# A Nonpolar Patch with Charged Neighbours: Fitting a Helical Minibinder to an RCK N-terminal Domain

The target is an RCK N-terminal domain-containing protein known from a bioreactor metagenome. RCK domains are best known as regulators of potassium channels and transporters.

Target sequence: MYIIIAGCSKVGAILVKKLSEEGHDVAVIDRDPEKFEQLGNGCNCMTITGVPIDEDVLKEAGIEKADALAAVTDDDNTNIMIAQIARQLYRVPKVLLETDDPERQRVLTIMGLQIICPTTLTVESFFSEMLNEEGK

Starting binder, 86 residues: QFSNLRRLKAFLDALSAIIAPTEDDEKYKKAKKRFEKLVERVRSRDKDLSREEVEEILDEVEEIAEELSDVVNIEVFKRFANQILQ

Backbone model:
Amino acid sequence: MYIIIAGCSKVGAILVKKLSEEGHDVAVIDRDPEKFEQLGNGCNCMTITGVPIDEDVLKEAGIEKADALAAVTDDDNTNIMIAQIARQLYRVPKVLLETDDPERQRVLTIMGLQIICPTTLTVESFFSEMLNEEGK
Amino acid sequence: QFSNLRRLKAFLDALSAIIAPTEDDEKYKKAKKRFEKLVERVRSRDKDLSREEVEEILDEVEEIAEELSDVVNIEVFKRFANQILQ
Repeated sequence: MYIIIAGCSKVGAILVKKLSEEGHDVAVIDRDPEKFEQLGNGCNCMTITGVPIDEDVLKEAGIEKADALAAVTDDDNTNIMIAQIARQLYRVPKVLLETDDPERQRVLTIMGLQIICPTTLTVESFFSEMLNEEGK
Repeated sequence: QFSNLRRLKAFLDALSAIIAPTEDDEKYKKAKKRFEKLVERVRSRDKDLSREEVEEILDEVEEIAEELSDVVNIEVFKRFANQILQ
């Protein structure tokens, strides 16, 4: 697959490395090129320095031929805008976005967006582990 | 031109998604209602917008975004809006 990771966050960097190791073609976008240091020297991926809501940057990353895009910047507004550009303008078949706010996840899911919320996942894990006694 | 209307629609849909998680409190109701009317106006268009029409719509969106500045990241909004106007 050809996959775009918009945002070289902690989540983004790990995702880029795992997808590259599985043999996918990966492009990663971040406005701060220092973020690409997280990828190390051996990542077989394309790095693009730029603001990921800019269409020129998205085209350089190959959005016109992308099979999937994940918006994983540290700003929910940016992630929503990237996702809508990818989905509505470029018709990328699989678009996911990260939100750090569970209320935003709830509402956006109702609107038909594919959301990953680390806060929700983390809370559910803690809740399950804290209250889980064997047999519950 | 044709591309500009499509980009404006995608922008307005994104902004709709950004402001959607607002609660039913009084400070958001007025701005959201005003925005819904704007979106309906744009969605009813069959033909391209002139640059002047795009500027008017984006000016109105900016006023709405300022009322919603604790939900809307203004830097991101301005960058996206300026891209449409280029």

The site poses a mixed chemical problem. Target residues I80, M81, I85, L89, L108 and M111 offer nonpolar surface, which favours greasy side chains. Around them lie acidic residues (D54, E55, D75), basic ones (R91, R104) and the polar N77 and Q84. A binder must cover the first group without leaving the others poorly matched.

The starting binder approached with two helices and a loop. Helix 1 supplied R6, R7, A10, A14, A17 and I18; the loop supplied V71 and N73; helix 4 supplied V76, R79, F80 and Q83. Each round below tested one or more swaps on the best design so far, the parent.

Every structure and every outcome described here was computed, not measured, and whether any of these designs really binds is unknown.

## 1. I18A + R79N

Binder I18, on helix 1, lay against target N77, I80 and M81, and its backbone hydrogen-bonded to R104. Binder R79, on helix 4, formed a salt bridge with target D54 and covered V51 and I53. The paired swap was predicted to weaken the complex with the target, so the parent stayed as it was. A18 kept only faint contact with N77, I80 and R104, and N79 only grazed I53. Lost nonpolar surface at position 18 is a plausible contributor, though the pair cannot be divided.

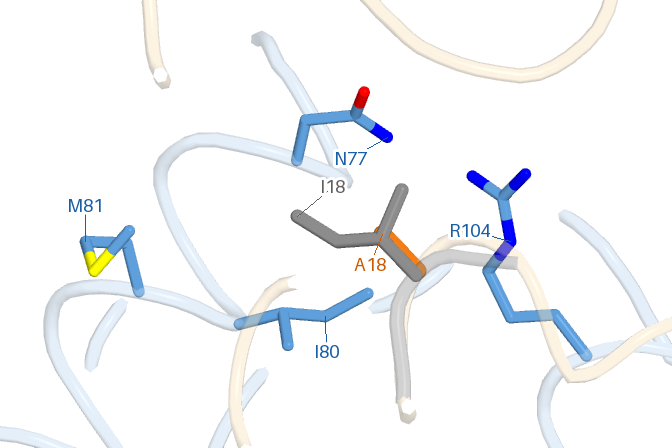
Close-up of I18A beside target N77, I80, M81 and R104, with the old side chain gray, the new one orange and the target residues blue. In every panel, a dashed line is a polar contact in that particular model; a bond that most other predictions lack is treated as absent in the text.

## 2. R6H + P21K

Binder R6, near the start of helix 1, hydrogen-bonded through its side chain to the backbone of target Q88 and L89, and lay close to the like-charged R91. Binder P21, in the loop after that helix, rested on target R104. Under R6H + P21K, predicted binding to the target was worse, and neither swap was kept. H6 held on to the Q88 backbone bond but not the one to L89. K21 gained a salt bridge with target D101 yet sat near R104, where like charges may have offset the gain.

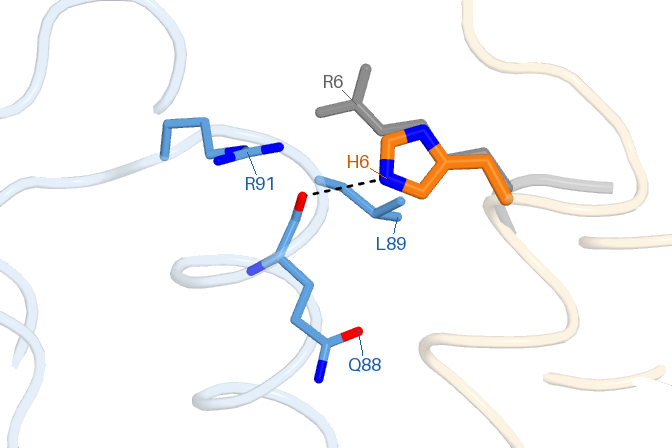
Close-up of R6H beside target Q88, L89 and R91.

## 3. A10V + A17L

Both alanines belonged to helix 1. Binder A10 touched target Q88 and L89, while A17 reached only L108. Relative to the parent, binding was predicted to improve, and both swaps were carried forward. V10 now also met Q84 and I85, and L17 spread across I80, Q84, L108, M111 and L113. The likely reason is greater nonpolar coverage, but the two contributions were not separated.

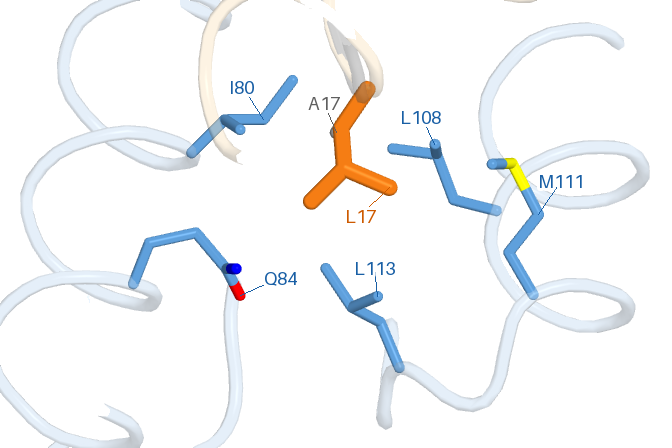
Close-up of A17L beside target I80, Q84, L108, M111 and L113.

## 4. I18M + F80L

In the new parent, binder I18 touched target N77 and I80 and kept its backbone bond to R104. Binder F80, on helix 4, lay against M81 and I85. With I18M + F80L in place, the target was predicted to be engaged worse than by the parent, which was retained. M18 added contact with M81, but the backbone bond to R104 disappeared; L80 exchanged I85 for I53. Losing the aromatic ring at position 80 may have mattered, although either swap could be responsible.

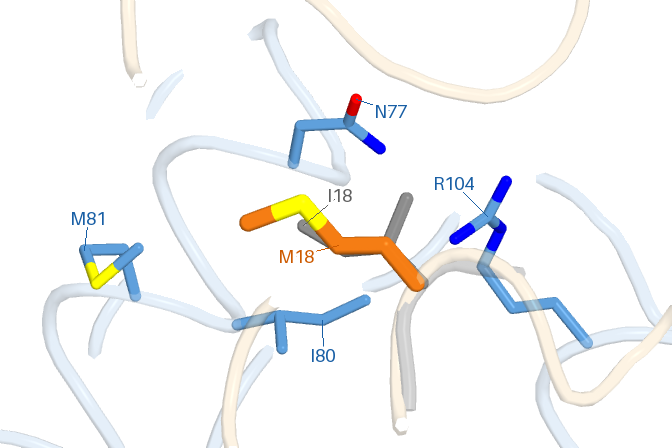
Close-up of I18M beside target N77, I80, M81 and R104.

## 5. R6M

This round returned to binder R6, whose side chain hydrogen-bonded to the backbone of target Q88, covered L89 and lay near R91. The swap was expected to leave the complex with the target about unchanged, and the parent kept its arginine. M6 still covered L89 but made no hydrogen bond. Relief from the like charge of R91 may have balanced that loss.

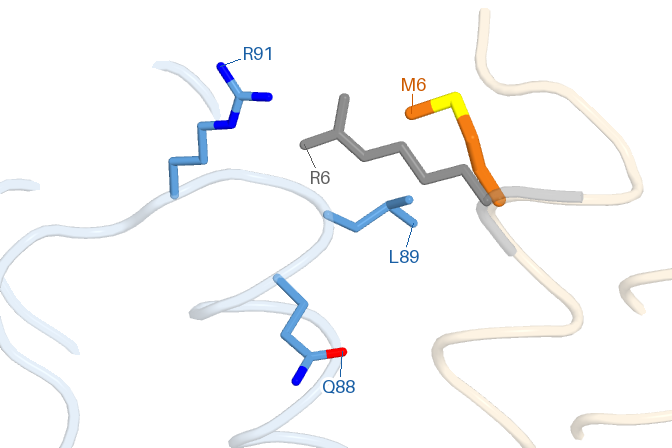
Close-up of R6M beside target Q88, L89 and R91.

## 6. A14F

Binder A14, midway along helix 1, made small contacts with target M81 and Q84. Under A14F, predicted binding to the target was far worse, and alanine remained. F14 did reach N77, I80 and M81, but contact with Q84 was lost, as were V10's contact with I85 and I18's backbone bond to R104. The ring was probably too bulky for this position, disturbing neighbours that had been well placed.

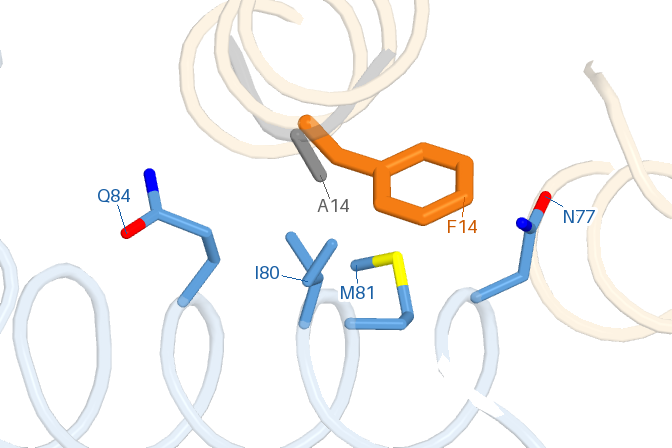
Close-up of A14F beside target N77, I80, M81 and Q84.

## 7. F2I + I18N

Binder F2, in the leading loop, covered target L89 and Y90. Binder I18 still touched N77 and I80, with its backbone bonded to R104. Relative to the parent, binding was predicted to deteriorate, so both original residues stayed. I2 and N18 touched the same target residues as before, but N18 no longer had the backbone bond to R104. A polar amide is also a poorer match for nonpolar I80, a possible cause that the paired swap cannot confirm.

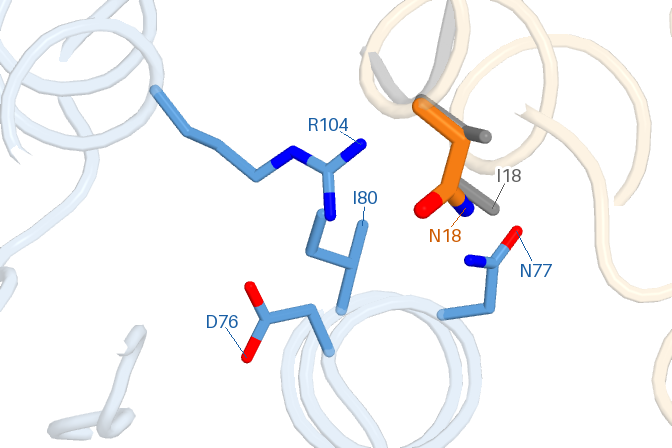
Close-up of I18N beside target D76, N77, I80 and R104.

## 8. R7A + R79P

Binder R7, on helix 1, formed a salt bridge with target E55 and covered L89. Binder R79 formed one with D54 while also touching V51 and I53. With R7A + R79P in place, the target was predicted to be engaged worse than by the parent, and both arginines were retained. A7 scarcely met L89, and P79 kept only I53. Both salt bridges were gone. Proline also fits poorly within a helix, which may have added to the cost; the pair leaves the shares unknown.

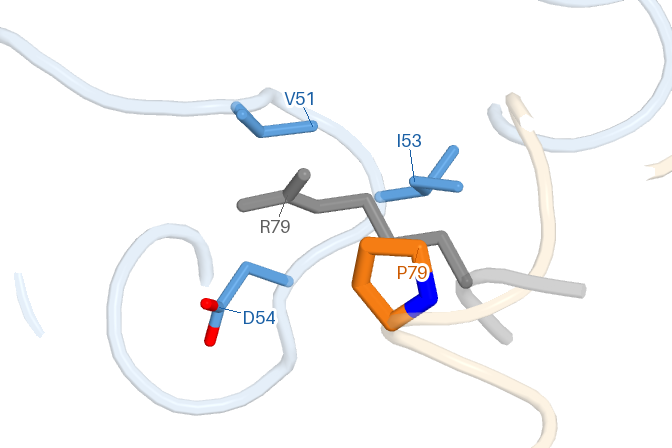
Close-up of R79P beside target V51, I53 and D54.

## 9. F80Y

Binder F80 presented its ring to target M81 and I85. The swap to tyrosine was predicted to strengthen the complex with the target, and Y80 joined the parent. It preserved both nonpolar contacts while adding a hydrogen bond to E55. The likely advantage is an aromatic ring that also carries a polar group able to satisfy an acidic neighbour.

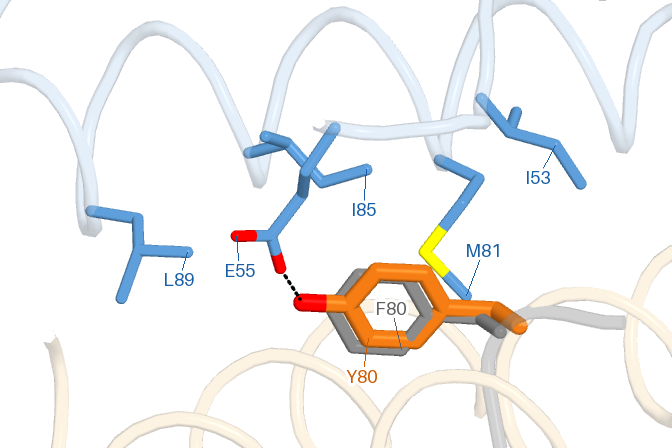
Close-up of F80Y beside target I53, E55, M81, I85 and L89.

## 10. Q83R

Binder Q83, one helical turn or so beyond Y80, hydrogen-bonded through its side chain to the backbone of target I53 and E55, and touched D54. Under Q83R, predicted binding to the target was worse, and glutamine was kept. R83 formed a salt bridge with D56 instead, but both backbone hydrogen bonds vanished. The new charge pairing probably did not repay their loss.

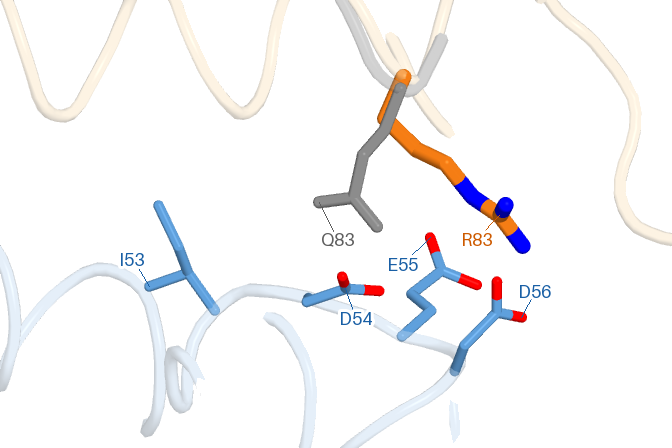
Close-up of Q83R beside target I53, D54, E55 and D56.

## 11. F11L + R79E

Binder F11, on helix 1, touched target M81. Binder R79 was bridged to D54, touched V51 and I53, and lay near the like-charged target R31. Relative to the parent, predicted binding persisted about unchanged, and neither swap was adopted. L11 still met M81. E79 gave up D54 but formed a salt bridge with R31, which may have compensated. An even result from two swaps could also hide a gain and a loss.

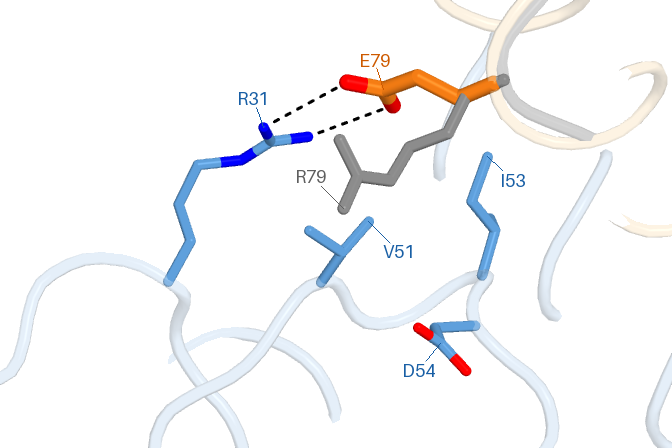
Close-up of R79E beside target R31, V51, I53 and D54.

## 12. I18G

This swap tested position 18 alone, where binder isoleucine touched target N77 and I80 and its backbone bonded to R104. With I18G in place, the target was predicted to be engaged far worse than by the parent, which was unchanged. G18 retained the backbone bond, but the side-chain contacts were gone, and N73 no longer touched N77. The loss of the nonpolar side chain is the likeliest reason.

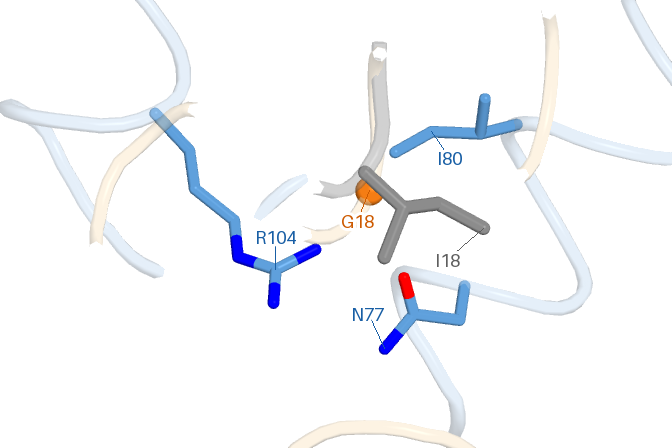
Close-up of I18G beside target N77, I80 and R104.

## 13. A14P + V71W

Binder A14 again touched target M81 and Q84. Binder V71, in the loop before helix 4, hydrogen-bonded through its backbone to N77. The paired swap was expected to weaken the complex with the target greatly, and the parent stood. The modelled placement was too uncertain for any new contacts to be read. Proline within helix 1 may have disrupted it, but the bulky tryptophan was not tested separately.

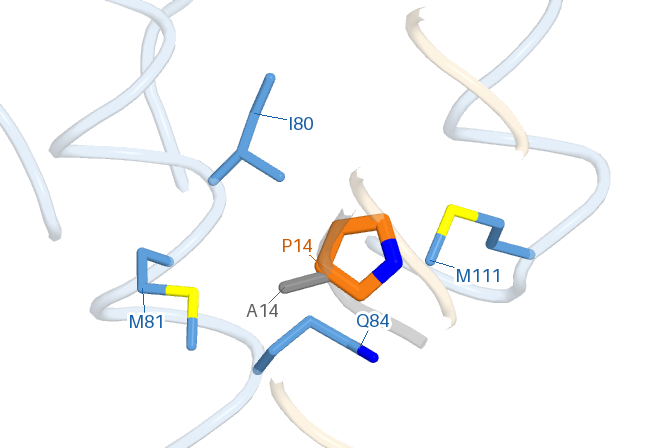
Close-up of A14P beside target I80, M81, Q84 and M111.

## 14. V76K

Binder V76, at the start of helix 4's contact surface, touched target T78 in this parent. Under V76K, predicted binding to the target was worse, and valine was retained. K76 gained a salt bridge with D75, but neighbouring N73 lost its hydrogen bonds to D75 and N77. The new charge pairing may have come at the expense of that polar network.

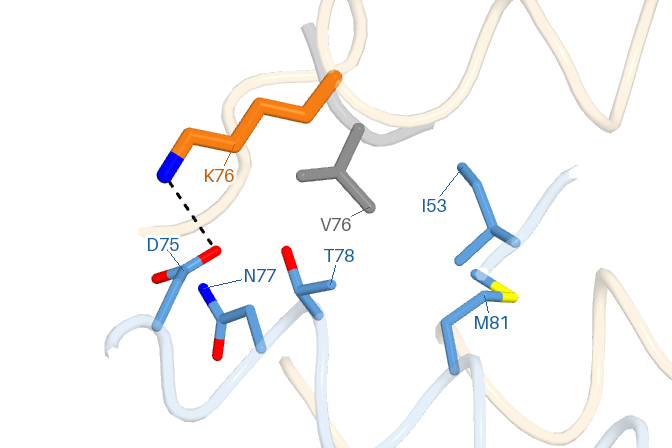
Close-up of V76K beside target I53, D75, N77, T78 and M81.

## 15. F11L + I64V

Binder F11 touched target M81, while I64, on helix 3, had no steady contact with the target. Relative to the parent, binding was predicted to improve, and both swaps were carried forward. L11 met M81 just as F11 had, and V64 remained away from the interface. The contacts do not explain the gain, nor do they show which swap supplied it.

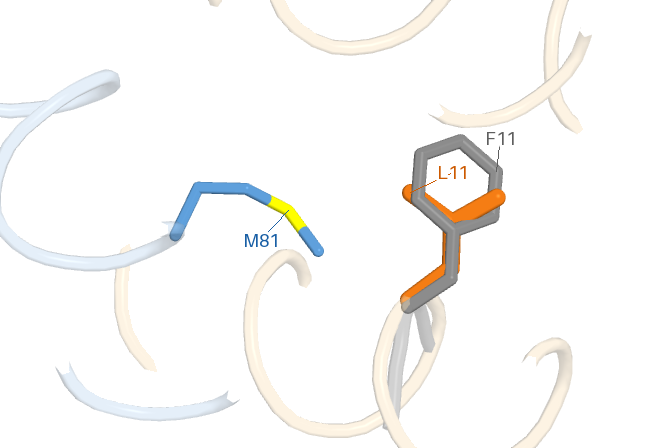
Close-up of F11L beside target M81.

## 16. V76A + R79E

In the updated parent, binder V76 touched target N77, and R79 held its salt bridge with D54 alongside V51 and I53. With V76A + R79E in place, the target was predicted to be engaged far worse than by the parent, so neither was kept. A76 made only slight contact with I53, T78 and M81. E79 paired with R31 and still touched I53. Reduced nonpolar surface at position 76 may have contributed, but this pair alone cannot show how much.

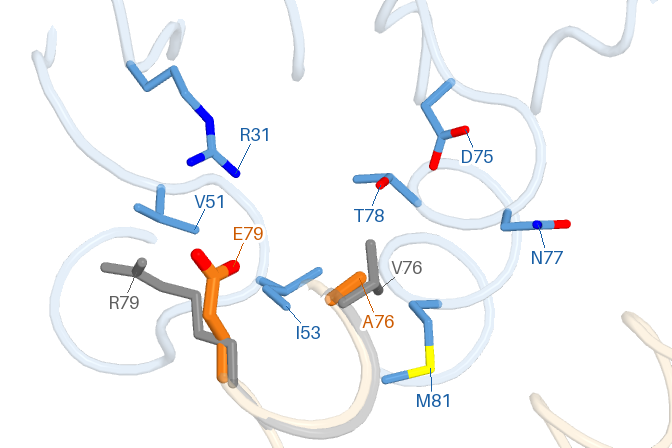
Close-up of V76A + R79E beside target R31, V51, I53, D75, N77, T78 and M81.

## 17. D13Q + R79E

Binder D13, on helix 1, had only slight contact with target Q84. Binder R79 made the same D54 salt bridge and nearby contacts as before. The paired swap was expected to weaken the complex with the target, and the parent was left intact. Q13 grazed Q84 and Q88, while E79 again paired with R31 and touched I53. Binder R7 also lost its contact with L89. Exchanging the D54 salt bridge for one with R31 may not have been an even trade here, but D13Q clouds the comparison.

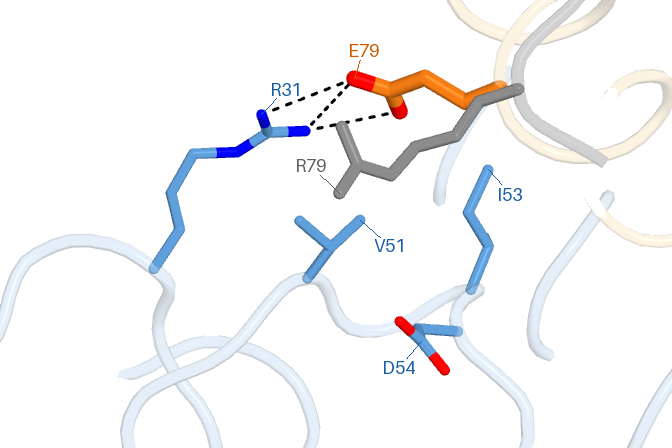
Close-up of R79E beside target R31, V51, I53 and D54.

## 18. V72D

Binder V72, in the loop before helix 4, had only slight contact with target N77. Under V72D, predicted binding to the target was far worse, and valine stayed. D72 touched N77 just as lightly, but R6's bond to Q88, L17's contact with L113 and I18's backbone bond to R104 were all lost. The local contacts do not explain so large a drop; a negative charge near acidic D75 is one possible factor.

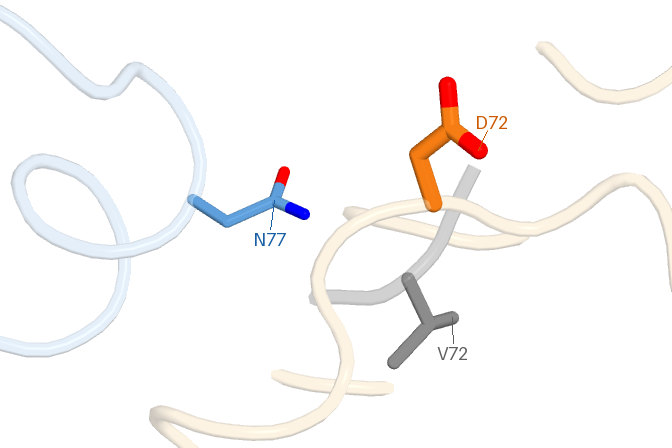
Close-up of V72D beside target N77.

## 19. V76A

Here binder V76, touching target N77, was changed alone. Relative to the parent, binding was predicted to deteriorate greatly, and valine was retained. A76 had only slight contact with I53, T78 and M81. This showed that shortening the side chain was enough for a large predicted loss without R79E, probably because nonpolar surface was removed.

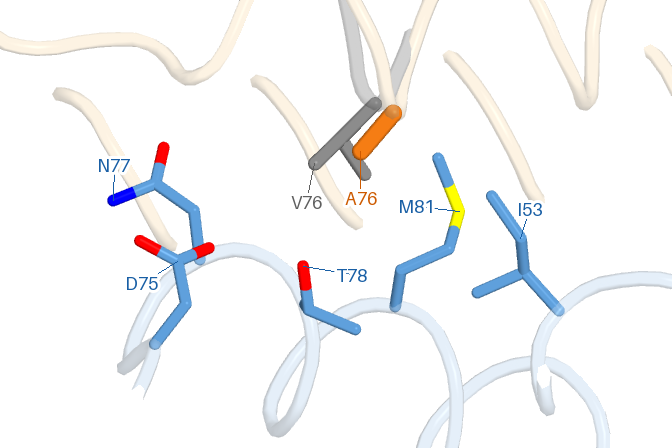
Close-up of V76A beside target I53, D75, N77, T78 and M81.

The best design overall was therefore the parent established in round 15, carrying A10V + F11L + A17L + I64V + F80Y. It was predicted to bind far better than the starting design, with a confidently modelled interface.

Final binder: QFSNLRRLKVLLDALSLIIAPTEDDEKYKKAKKRFEKLVERVRSRDKDLSREEVEEILDEVEEVAEELSDVVNIEVFKRYANQILQ

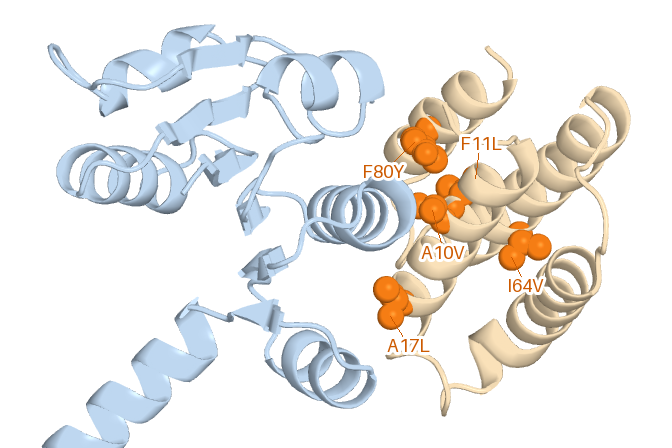
The whole final complex, with the target pale blue, the binder pale orange and the side chains changed from the start shown as orange spheres.

## What this target wants from a binder

The predictions favor a nonpolar core on helix 1. Leucine at 17 and valine at 10 widened coverage of the target's greasy surface, although their benefit was seen only jointly. Position 18 favors isoleucine: glycine alone was far worse, while alanine, methionine and asparagine fared worse in company with other swaps. Position 14 favors a small residue; phenylalanine alone was far worse, and proline failed alongside V71W.

On helix 4, position 76 favors valine over both alanine and lysine, even though lysine gained a salt bridge. Position 80 favors tyrosine, which joins an aromatic surface to a hydrogen bond with target E55. Position 83 favors glutamine, whose side chain bonds to the target backbone; an arginine salt bridge was no substitute. In the preceding loop, position 72 disfavors aspartate.

Some positions remain open. Methionine at 6 performed about as well as arginine, so R6's hydrogen bonds appear dispensable. R7 and R79 form salt bridges with acidic target residues, but neither was tested alone, and R79E gave mixed results with different partners. The gain from F11L + I64V remains unexplained. Overall, the predictions favor filling the nonpolar patch with well-sized side chains, keeping hydrogen bonds at its edge, and avoiding new bulk or charge that disturbs neighbouring contacts.